Student: The target is large ribosomal subunit protein eL6A from Saccharomyces cerevisiae.

Target sequence: SAQKAPKWYPSEDVAALKKTRKAARPQKLRASLVPGTVLILLAGRFRGKRVVYLKHLEDNTLLISGPFKVNGVPLRRVNARYVIATSTKVSVEGVNVEKFNVEYFAKEKLTKKEKKEANLFPEQQNKEIKAERVEDQKVVDKALIAEIKKTPLLKQYLSASFSLKNGDKPHMLKF

Starting minibinder: GVEEEIDRLYSRLIVIALDFGPDQMGELRSIERALRRVLRRARREENREAVEQLLFIRRIYRRFVRELQRELQQ

Predicted complex (target, then binder):
Amino acid sequence: SAQKAPKWYPSEDVAALKKTRKAARPQKLRASLVPGTVLILLAGRFRGKRVVYLKHLEDNTLLISGPFKVNGVPLRRVNARYVIATSTKVSVEGVNVEKFNVEYFAKEKLTKKEKKEANLFPEQQNKEIKAERVEDQKVVDKALIAEIKKTPLLKQYLSASFSLKNGDKPHMLKF
Amino acid sequence: GVEEEIDRLYSRLIVIALDFGPDQMGELRSIERALRRVLRRARREENREAVEQLLFIRRIYRRFVRELQRELQQ
Repeated sequence: SAQKAPKWYPSEDVAALKKTRKAARPQKLRASLVPGTVLILLAGRFRGKRVVYLKHLEDNTLLISGPFKVNGVPLRRVNARYVIATSTKVSVEGVNVEKFNVEYFAKEKLTKKEKKEANLFPEQQNKEIKAERVEDQKVVDKALIAEIKKTPLLKQYLSASFSLKNGDKPHMLKF
Repeated sequence: GVEEEIDRLYSRLIVIALDFGPDQMGELRSIERALRRVLRRARREENREAVEQLLFIRRIYRRFVRELQRELQQ
């Protein structure tokens, strides 16, 4: 069911929809988690930020971005247990996210053996990976911002949480 | 131009976000210097959109500095 304003629910929505003994097969997501849904992050470096949900990954994480050019949150994976879905949605139809799978994020976790044997210098390989991620972030930012601009005040809504003080609660902000 | 400088600052901040750690403090100080220079230029040129983008970049920069300072206390 659609709820108007985000509230801090007990973990019922997350637990009831996802936790059946971690049988993760088939992978089920809450109905409110469709691509384009604006989420509020509850944990981690970007706690309190609003982000755009992009897709569900094979490791059961959620791919999100702020986008970075709006509120400083880059493409990253987050645990679905630590998000609140809002009723706000952004069209993501024009955003190509096929590239961003589990393997994309695992590049830095390749075994040291495979990495070193494939490249002369680990520092050079890390620079190339970062450059690719920077360009990918810019492409996603551009596509998302084009969609965000279509809705009045949406950019401000996504940006506003960036300036929140520690005492402010996300559920007190309305769009 | 100012727009190219903003794009470079933006890219540099993305790099920091991808590999966040205490070894980034020097790069953050360099970004601050460039940010001040570009912001002064954008204001002189009365480029309102650029000023808005630079003030946003400054907020990201300040957040990163605060987070790094917190990590150094550990």

All structures and binding changes here are computed predictions, not laboratory measurements.

The first round makes two binder edits, p.Ala50Asn and p.Phe64Glu, in helix 3. Ala50 has no steady target contact, while Phe64 rests on target Phe68. Does the variant show enhanced affinity over the start?

Tutor: Yes, predicted affinity is enhanced, so this becomes the template, the best design so far and the basis for further edits. Asn50 stays off the interface, while Glu64 forms a salt bridge with target Arg45. Binder Ala17 and Leu18 also gain contacts. Charge pairing may help, but this round cannot separate the edits.

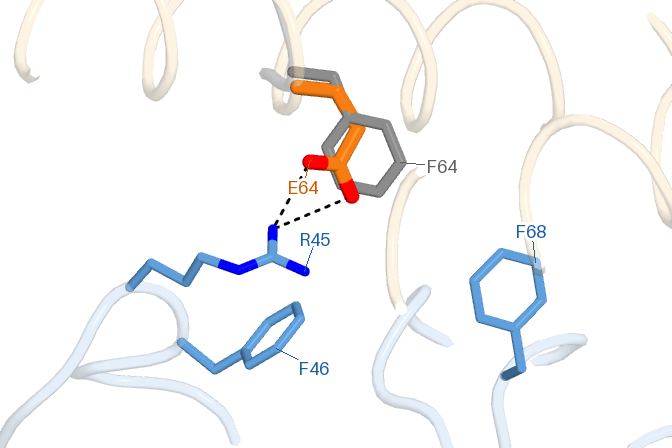
Close-up of p.Phe64Glu, old side chain gray and new orange, with target Arg45, Phe46 and Phe68 in blue. These views use one predicted model apiece and draw its polar contacts as dashes; the text goes by what most predictions agree on, which may be fewer bonds.

Student: Next come p.Ile14Leu and p.Arg70Tyr. Ile14, in helix 1, touches target Phe68, Val134 and Gln137; Arg70, in helix 3, has no regular partner. True or false: the variant no longer binds as well as the template.

Tutor: Probably true, as modelled, so the template stays. Leu14 keeps those partners and adds target Pro74, but binder Leu13 loses target Phe68. Tyr70 only grazes the target. Leucine's different branching may disturb the packing.

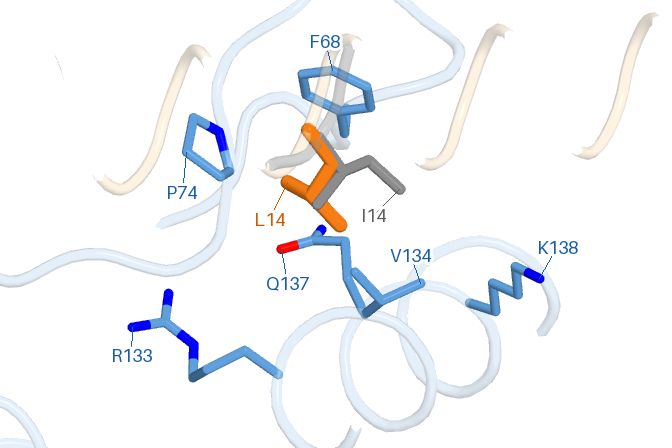
The p.Ile14Leu edit amid target Phe68, Pro74, Val134 and Gln137.

Student: Phe56, in helix 3, lies against target Lys69 and Val70. Would swapping the template for p.Phe56Lys improve our hit?

Tutor: No, it is a predicted setback. Lys56 gives up that packing and sits near target Lys155, where like charges may repel.

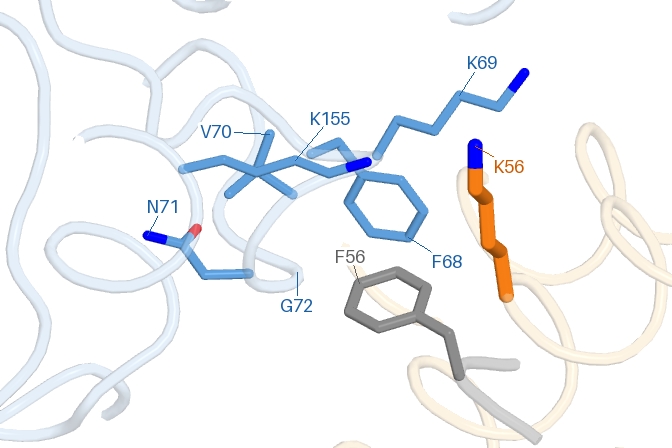
The p.Phe56Lys edit with target Lys69, Val70 and Lys155.

Student: Ile14 touches target Phe68, Val134 and Gln137, and Ile60, in helix 3, touches target Phe68 and Gly72. Could p.Ile14Gly with p.Ile60Arg weaken the interaction?

Tutor: Yes, it is expected to weaken greatly. The binder shifts, and Gly14 hardly reaches the target, though Arg60 hydrogen-bonds to the backbone of target Phe68 and Lys69. Glycine removes hydrophobic bulk and can loosen a helix, but either edit could be responsible.

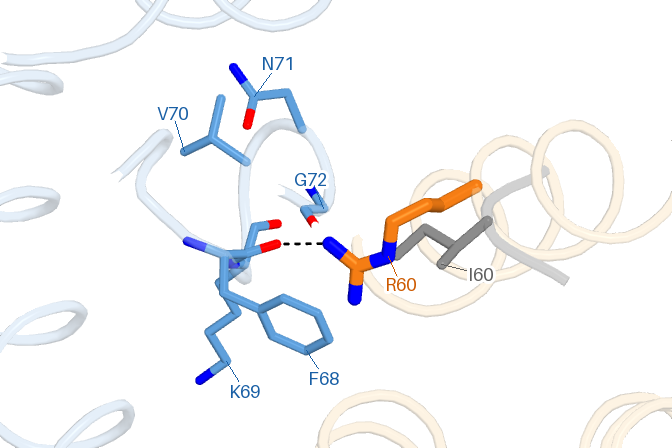
The p.Ile60Arg edit with target Phe68, Lys69 and Gly72.

Student: Glu64 pairs with target Arg45, and p.Glu64Phe restores the original residue. Is that variant a stronger binder than the template?

Tutor: No, it is predicted to be weaker. Phe64 returns to target Phe68, and the contacts gained by binder Ala17 and Leu18 vanish, although binder Glu71 now pairs with Arg45. Since Asn50 remains, this isolates a benefit from Glu64, plausibly its well-placed charge.

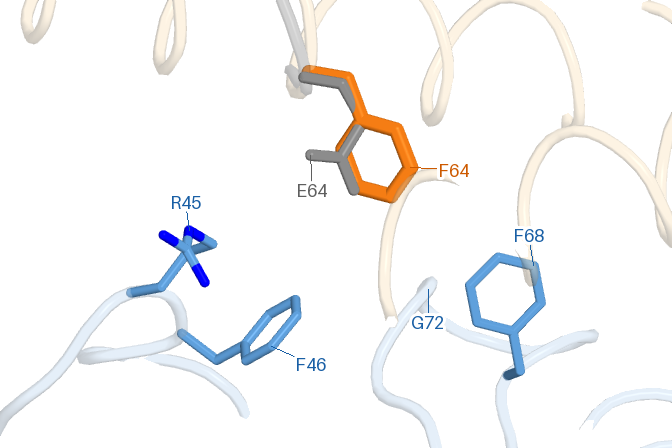
The p.Glu64Phe edit with target Arg45 and Phe68.

Student: Ala17, in helix 1, touches target Pro74, and its backbone hydrogen-bonds to target Arg45. Arg59, in helix 3, has no lasting contact. Does p.Ala17Gln with p.Arg59Tyr enhance affinity?

Tutor: No, computed affinity is diminished. Gln17 meets target Phe68 and Pro74 but loses the hydrogen bond, while Tyr59 reaches target Lys49, Phe162, Lys165 and Asn166. The binder shifts, perhaps to accommodate bulk, and its residues 18 to 20 lose earlier contacts.

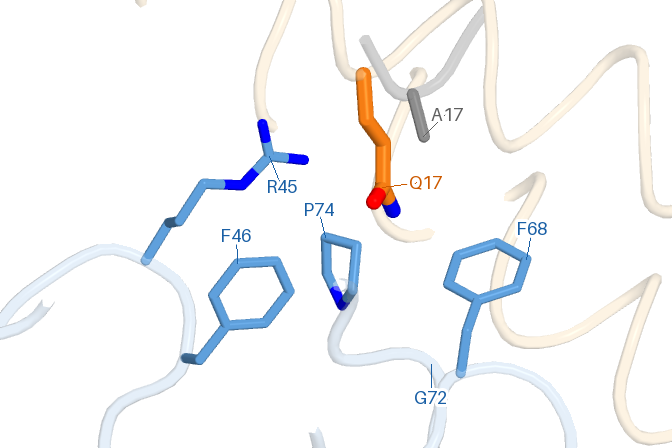
The p.Ala17Gln edit with target Arg45, Phe68 and Pro74.

Student: Phe20, in a binder loop, leans on target Arg45, and Ile60 on target Phe68 and Gly72. True or false: with p.Phe20Gln and p.Ile60His, the binder binds less well.

Tutor: True, by prediction. Gln20 only brushes Arg45, and His60 trades Phe68 for hydrogen bonds to the target backbone from Val70 to Gly72. Those polar contacts may not repay the lost packing.

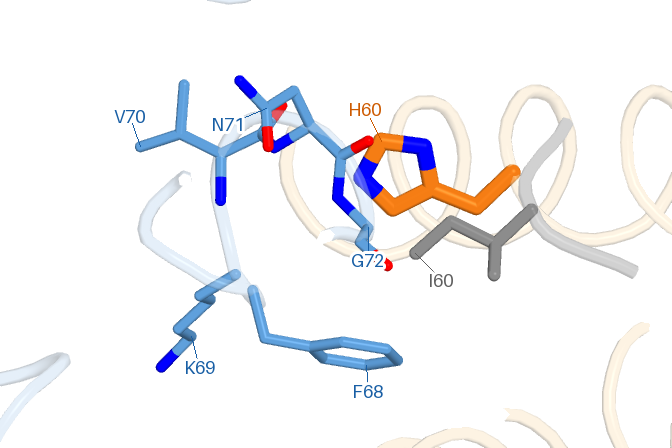
The p.Ile60His edit with target Phe68, Val70, Asn71 and Gly72.

Student: Leu18, in helix 1, contacts target Pro74 and Arg133; Arg66, in helix 3, has no steady partner. Would p.Leu18Met with p.Arg66Trp improve our hit?

Tutor: No, the modelled change is lateral, and neither edit is kept. Met18 adds target Gln137, and Trp66 lies against target Asp168, Lys169, Pro170 and Leu173. Binder Asp19 and Phe20 lose their earlier packing, possibly offsetting the gains.

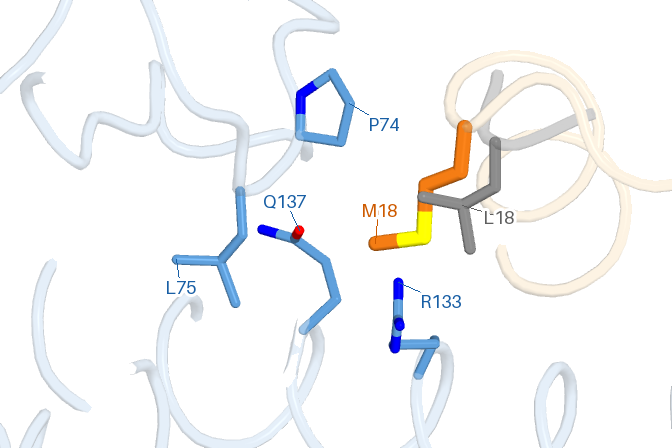
The p.Leu18Met edit with target Pro74, Arg133 and Gln137.

Student: Back to Ala17, which contacts target Arg45 and Pro74. Could p.Ala17Ser weaken the interaction?

Tutor: Unlikely; predicted binding stays similar, and the template stands. Ser17 keeps the backbone bond to Arg45 and touches target Phe68 instead of Pro74. Another small residue seems to fit.

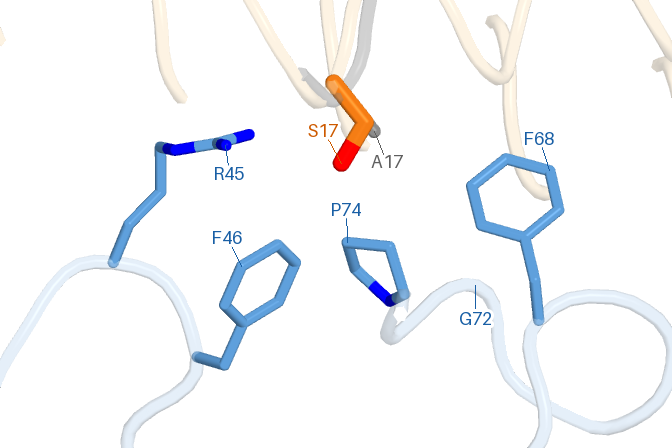
The p.Ala17Ser edit with target Arg45, Phe68 and Pro74.

Student: Tyr10, in helix 1, rests against target Phe68 and Lys69. Is p.Tyr10Glu a stronger binder?

Tutor: Yes, slightly stronger in the prediction, and it becomes the template. Glu10 keeps both contacts and adds a salt bridge to Lys69. The nearby negative charge of target Asp141 may limit the gain.

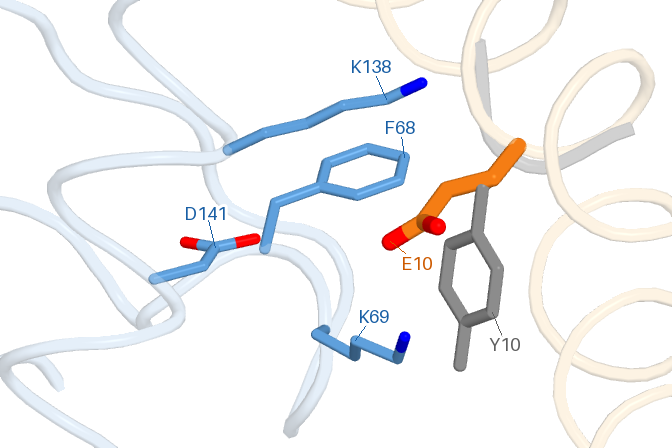
The p.Tyr10Glu edit with target Phe68, Lys69 and Asp141.

Student: Gln24, in helix 2, makes no steady target contact. Does p.Gln24Asn enhance affinity?

Tutor: Yes, computed affinity is enhanced, and this is the new template. Asn24 also stays off the interface. Binder Glu67 gains a salt bridge with target Arg45, and binder Arg63 settles against target Gly72, but the contacts do not explain how the edit produces this.

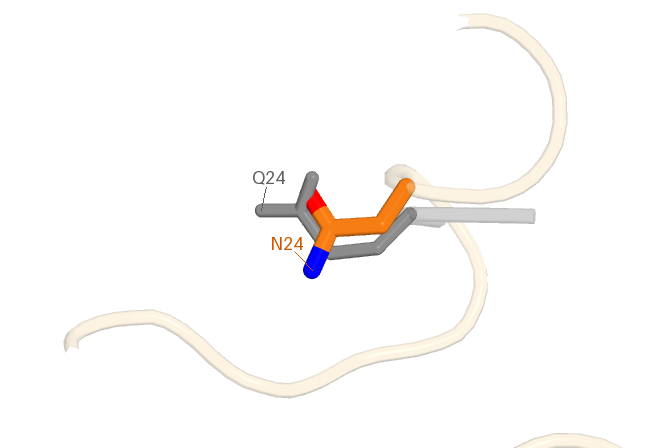
The p.Gln24Asn edit, with no target residue close enough to draw.

Student: Phe56 now lies along target Lys69, Val70 and Asn71. Would switching to p.Phe56Glu improve our hit?

Tutor: No, a setback is predicted. Glu56 leaves that stretch for a salt bridge with target Lys155. Both charges have now fared worse here, suggesting that lost packing matters more than charge.

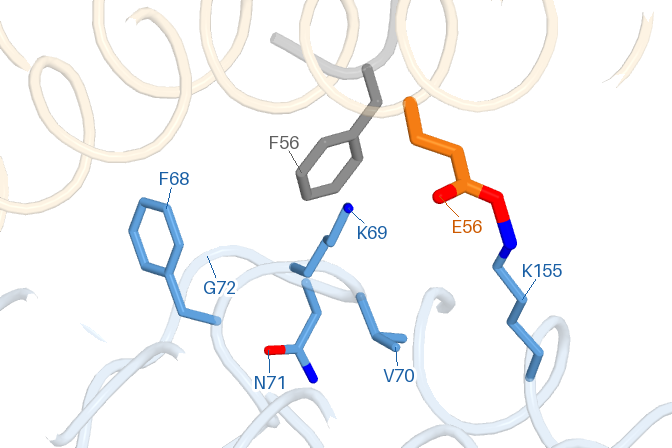
The p.Phe56Glu edit with target Lys69, Val70, Asn71 and Lys155.

Student: Asn50 has no regular partner, and Ile60 touches target Gly72. Could p.Asn50Ala with p.Ile60Glu weaken the interaction?

Tutor: Yes, the modelled interaction weakens. Ala50 gains no partner and Glu60 still touches Gly72, but binder Arg63 loses its hold on that glycine. An unpaired charge may suit this spot poorly, though reverting position 50 could also matter.

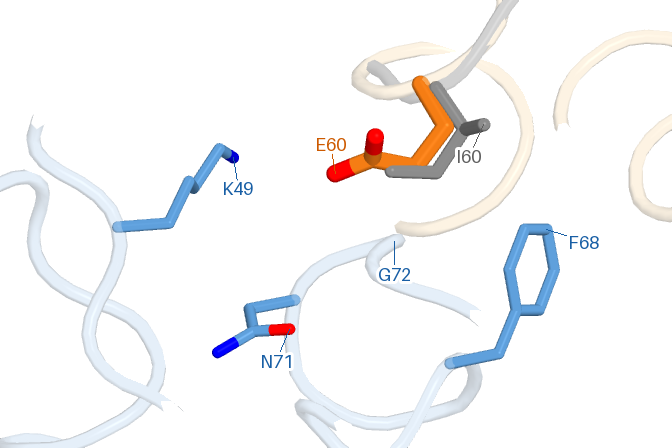
The p.Ile60Glu edit with target Phe68, Asn71 and Gly72.

Student: Phe20 leans on target Arg45. True or false: with p.Phe20Trp, the binder no longer binds as well.

Tutor: True, it is expected to bind less well. Trp20 still meets Arg45, but binder Ala17 and Glu67 lose their bonds to it. The larger ring may disrupt the arrangement around that arginine.

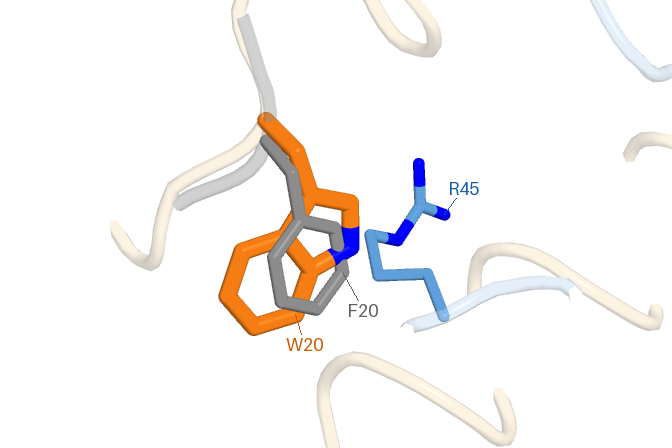
The p.Phe20Trp edit with target Arg45.

Student: Asp7, in helix 1, forms a salt bridge with target Lys138, and Phe56 covers target Lys69 to Asn71. Does p.Asp7Gln with p.Phe56Gln make a stronger binder?

Tutor: No, a weaker one, as computed. Gln7 hydrogen-bonds to Lys138, and Gln56 to the backbone of target Lys69 and Val70, while binder Glu10 loses its salt bridge. Neutral hydrogen bonds may be poor substitutes for charge pairs and ring packing.

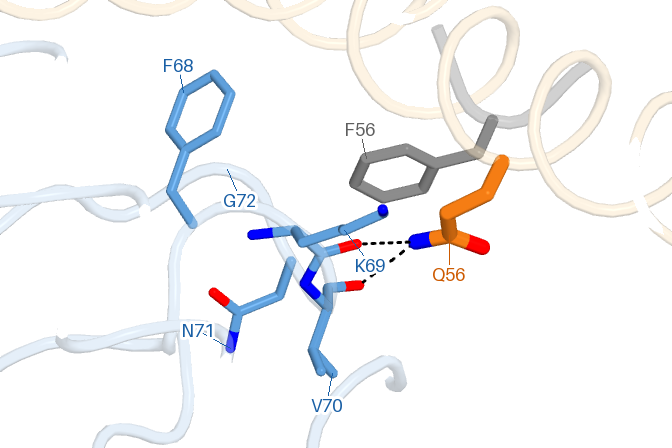
The p.Phe56Gln edit with target Lys69, Val70 and Asn71.

Student: Val38, in helix 2, has no lasting target contact. Would p.Val38Ala improve our hit?

Tutor: No, it is a predicted lateral change and is not kept. Ala38 is also off the interface, which may be why, although binder Asp19 gains a salt bridge with target Lys112.

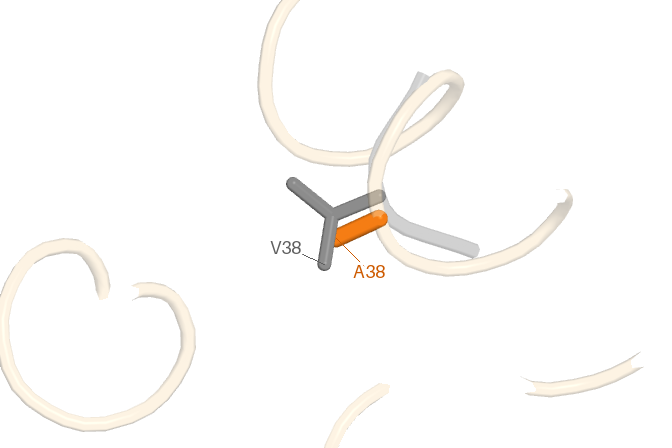
The p.Val38Ala edit, with no target residue near enough to show.

Student: Ala17 contacts target Arg45 and Pro74, and Phe56 covers target Lys69 to Asn71. Could p.Ala17Gly with p.Phe56Arg weaken the interaction?

Tutor: Unlikely; predicted binding stays similar, so the template remains. Gly17 keeps the backbone bond to Arg45, and Arg56 lies against target Val70 and Lys155 despite the like charge. The binder shifts, and its Gln53 hydrogen-bonds to the backbone of target Lys69. That rearrangement, or packing by arginine's long side chain, may compensate for the missing ring.

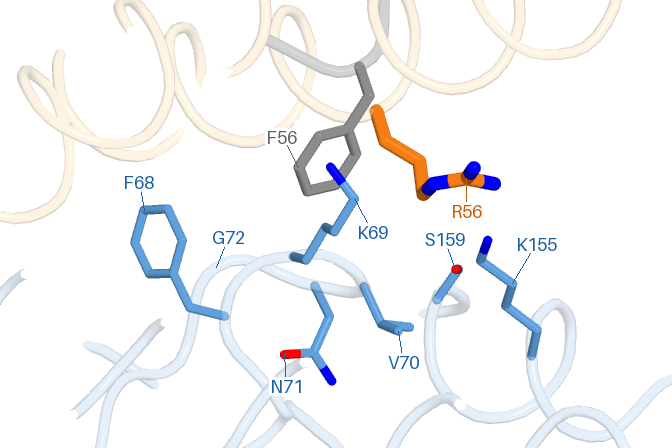
The p.Phe56Arg edit with target Lys69, Val70 and Lys155.

Student: Which design comes out best overall?

Tutor: The one carrying p.Tyr10Glu, p.Gln24Asn, p.Ala50Asn and p.Phe64Glu. Its predicted binding is far better than the start's, with a confidently modelled interface.

Final sequence: GVEEEIDRLESRLIVIALDFGPDNMGELRSIERALRRVLRRARREENRENVEQLLFIRRIYRREVRELQRELQQ

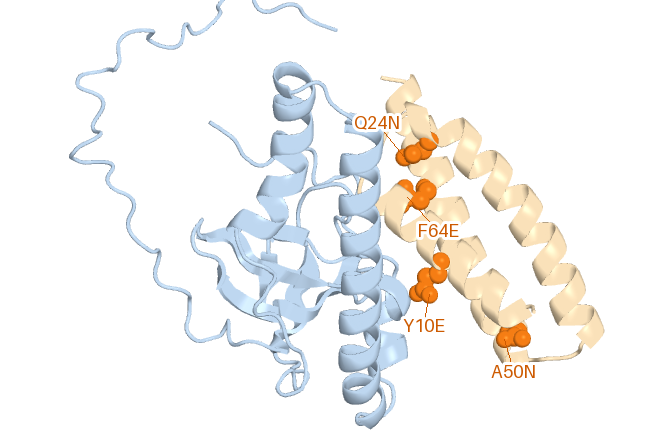
The final complex, target pale blue and binder pale orange, with side chains that differ from the start as orange spheres.

Student: What does this target want from a binder?

Tutor: The predictions favor hydrophobic packing bordered by acidic side chains, supplied by helices 1 and 3 and the loop after helix 1. Binder Ile14 and Leu18 cover the target patch around Phe68, Pro74 and Val134, while binder Phe56 and Ile60 follow target Lys69 to Gly72. Binder Asp7, Glu10 and Asp19 pair with target Lys138, Lys69 and Lys130, respectively. Target Arg45 is held by binder Glu64, Glu67, Phe20 and the backbone of a small residue at 17.

They disfavor tryptophan at binder position 20, phenylalanine at 64, and lysine or glutamate at 56. Replacing Ile14 or making position 60 polar also looks unfavorable, though that evidence comes only from paired edits. Extra contacts appear to offer little when they displace the existing packing and charge pairs.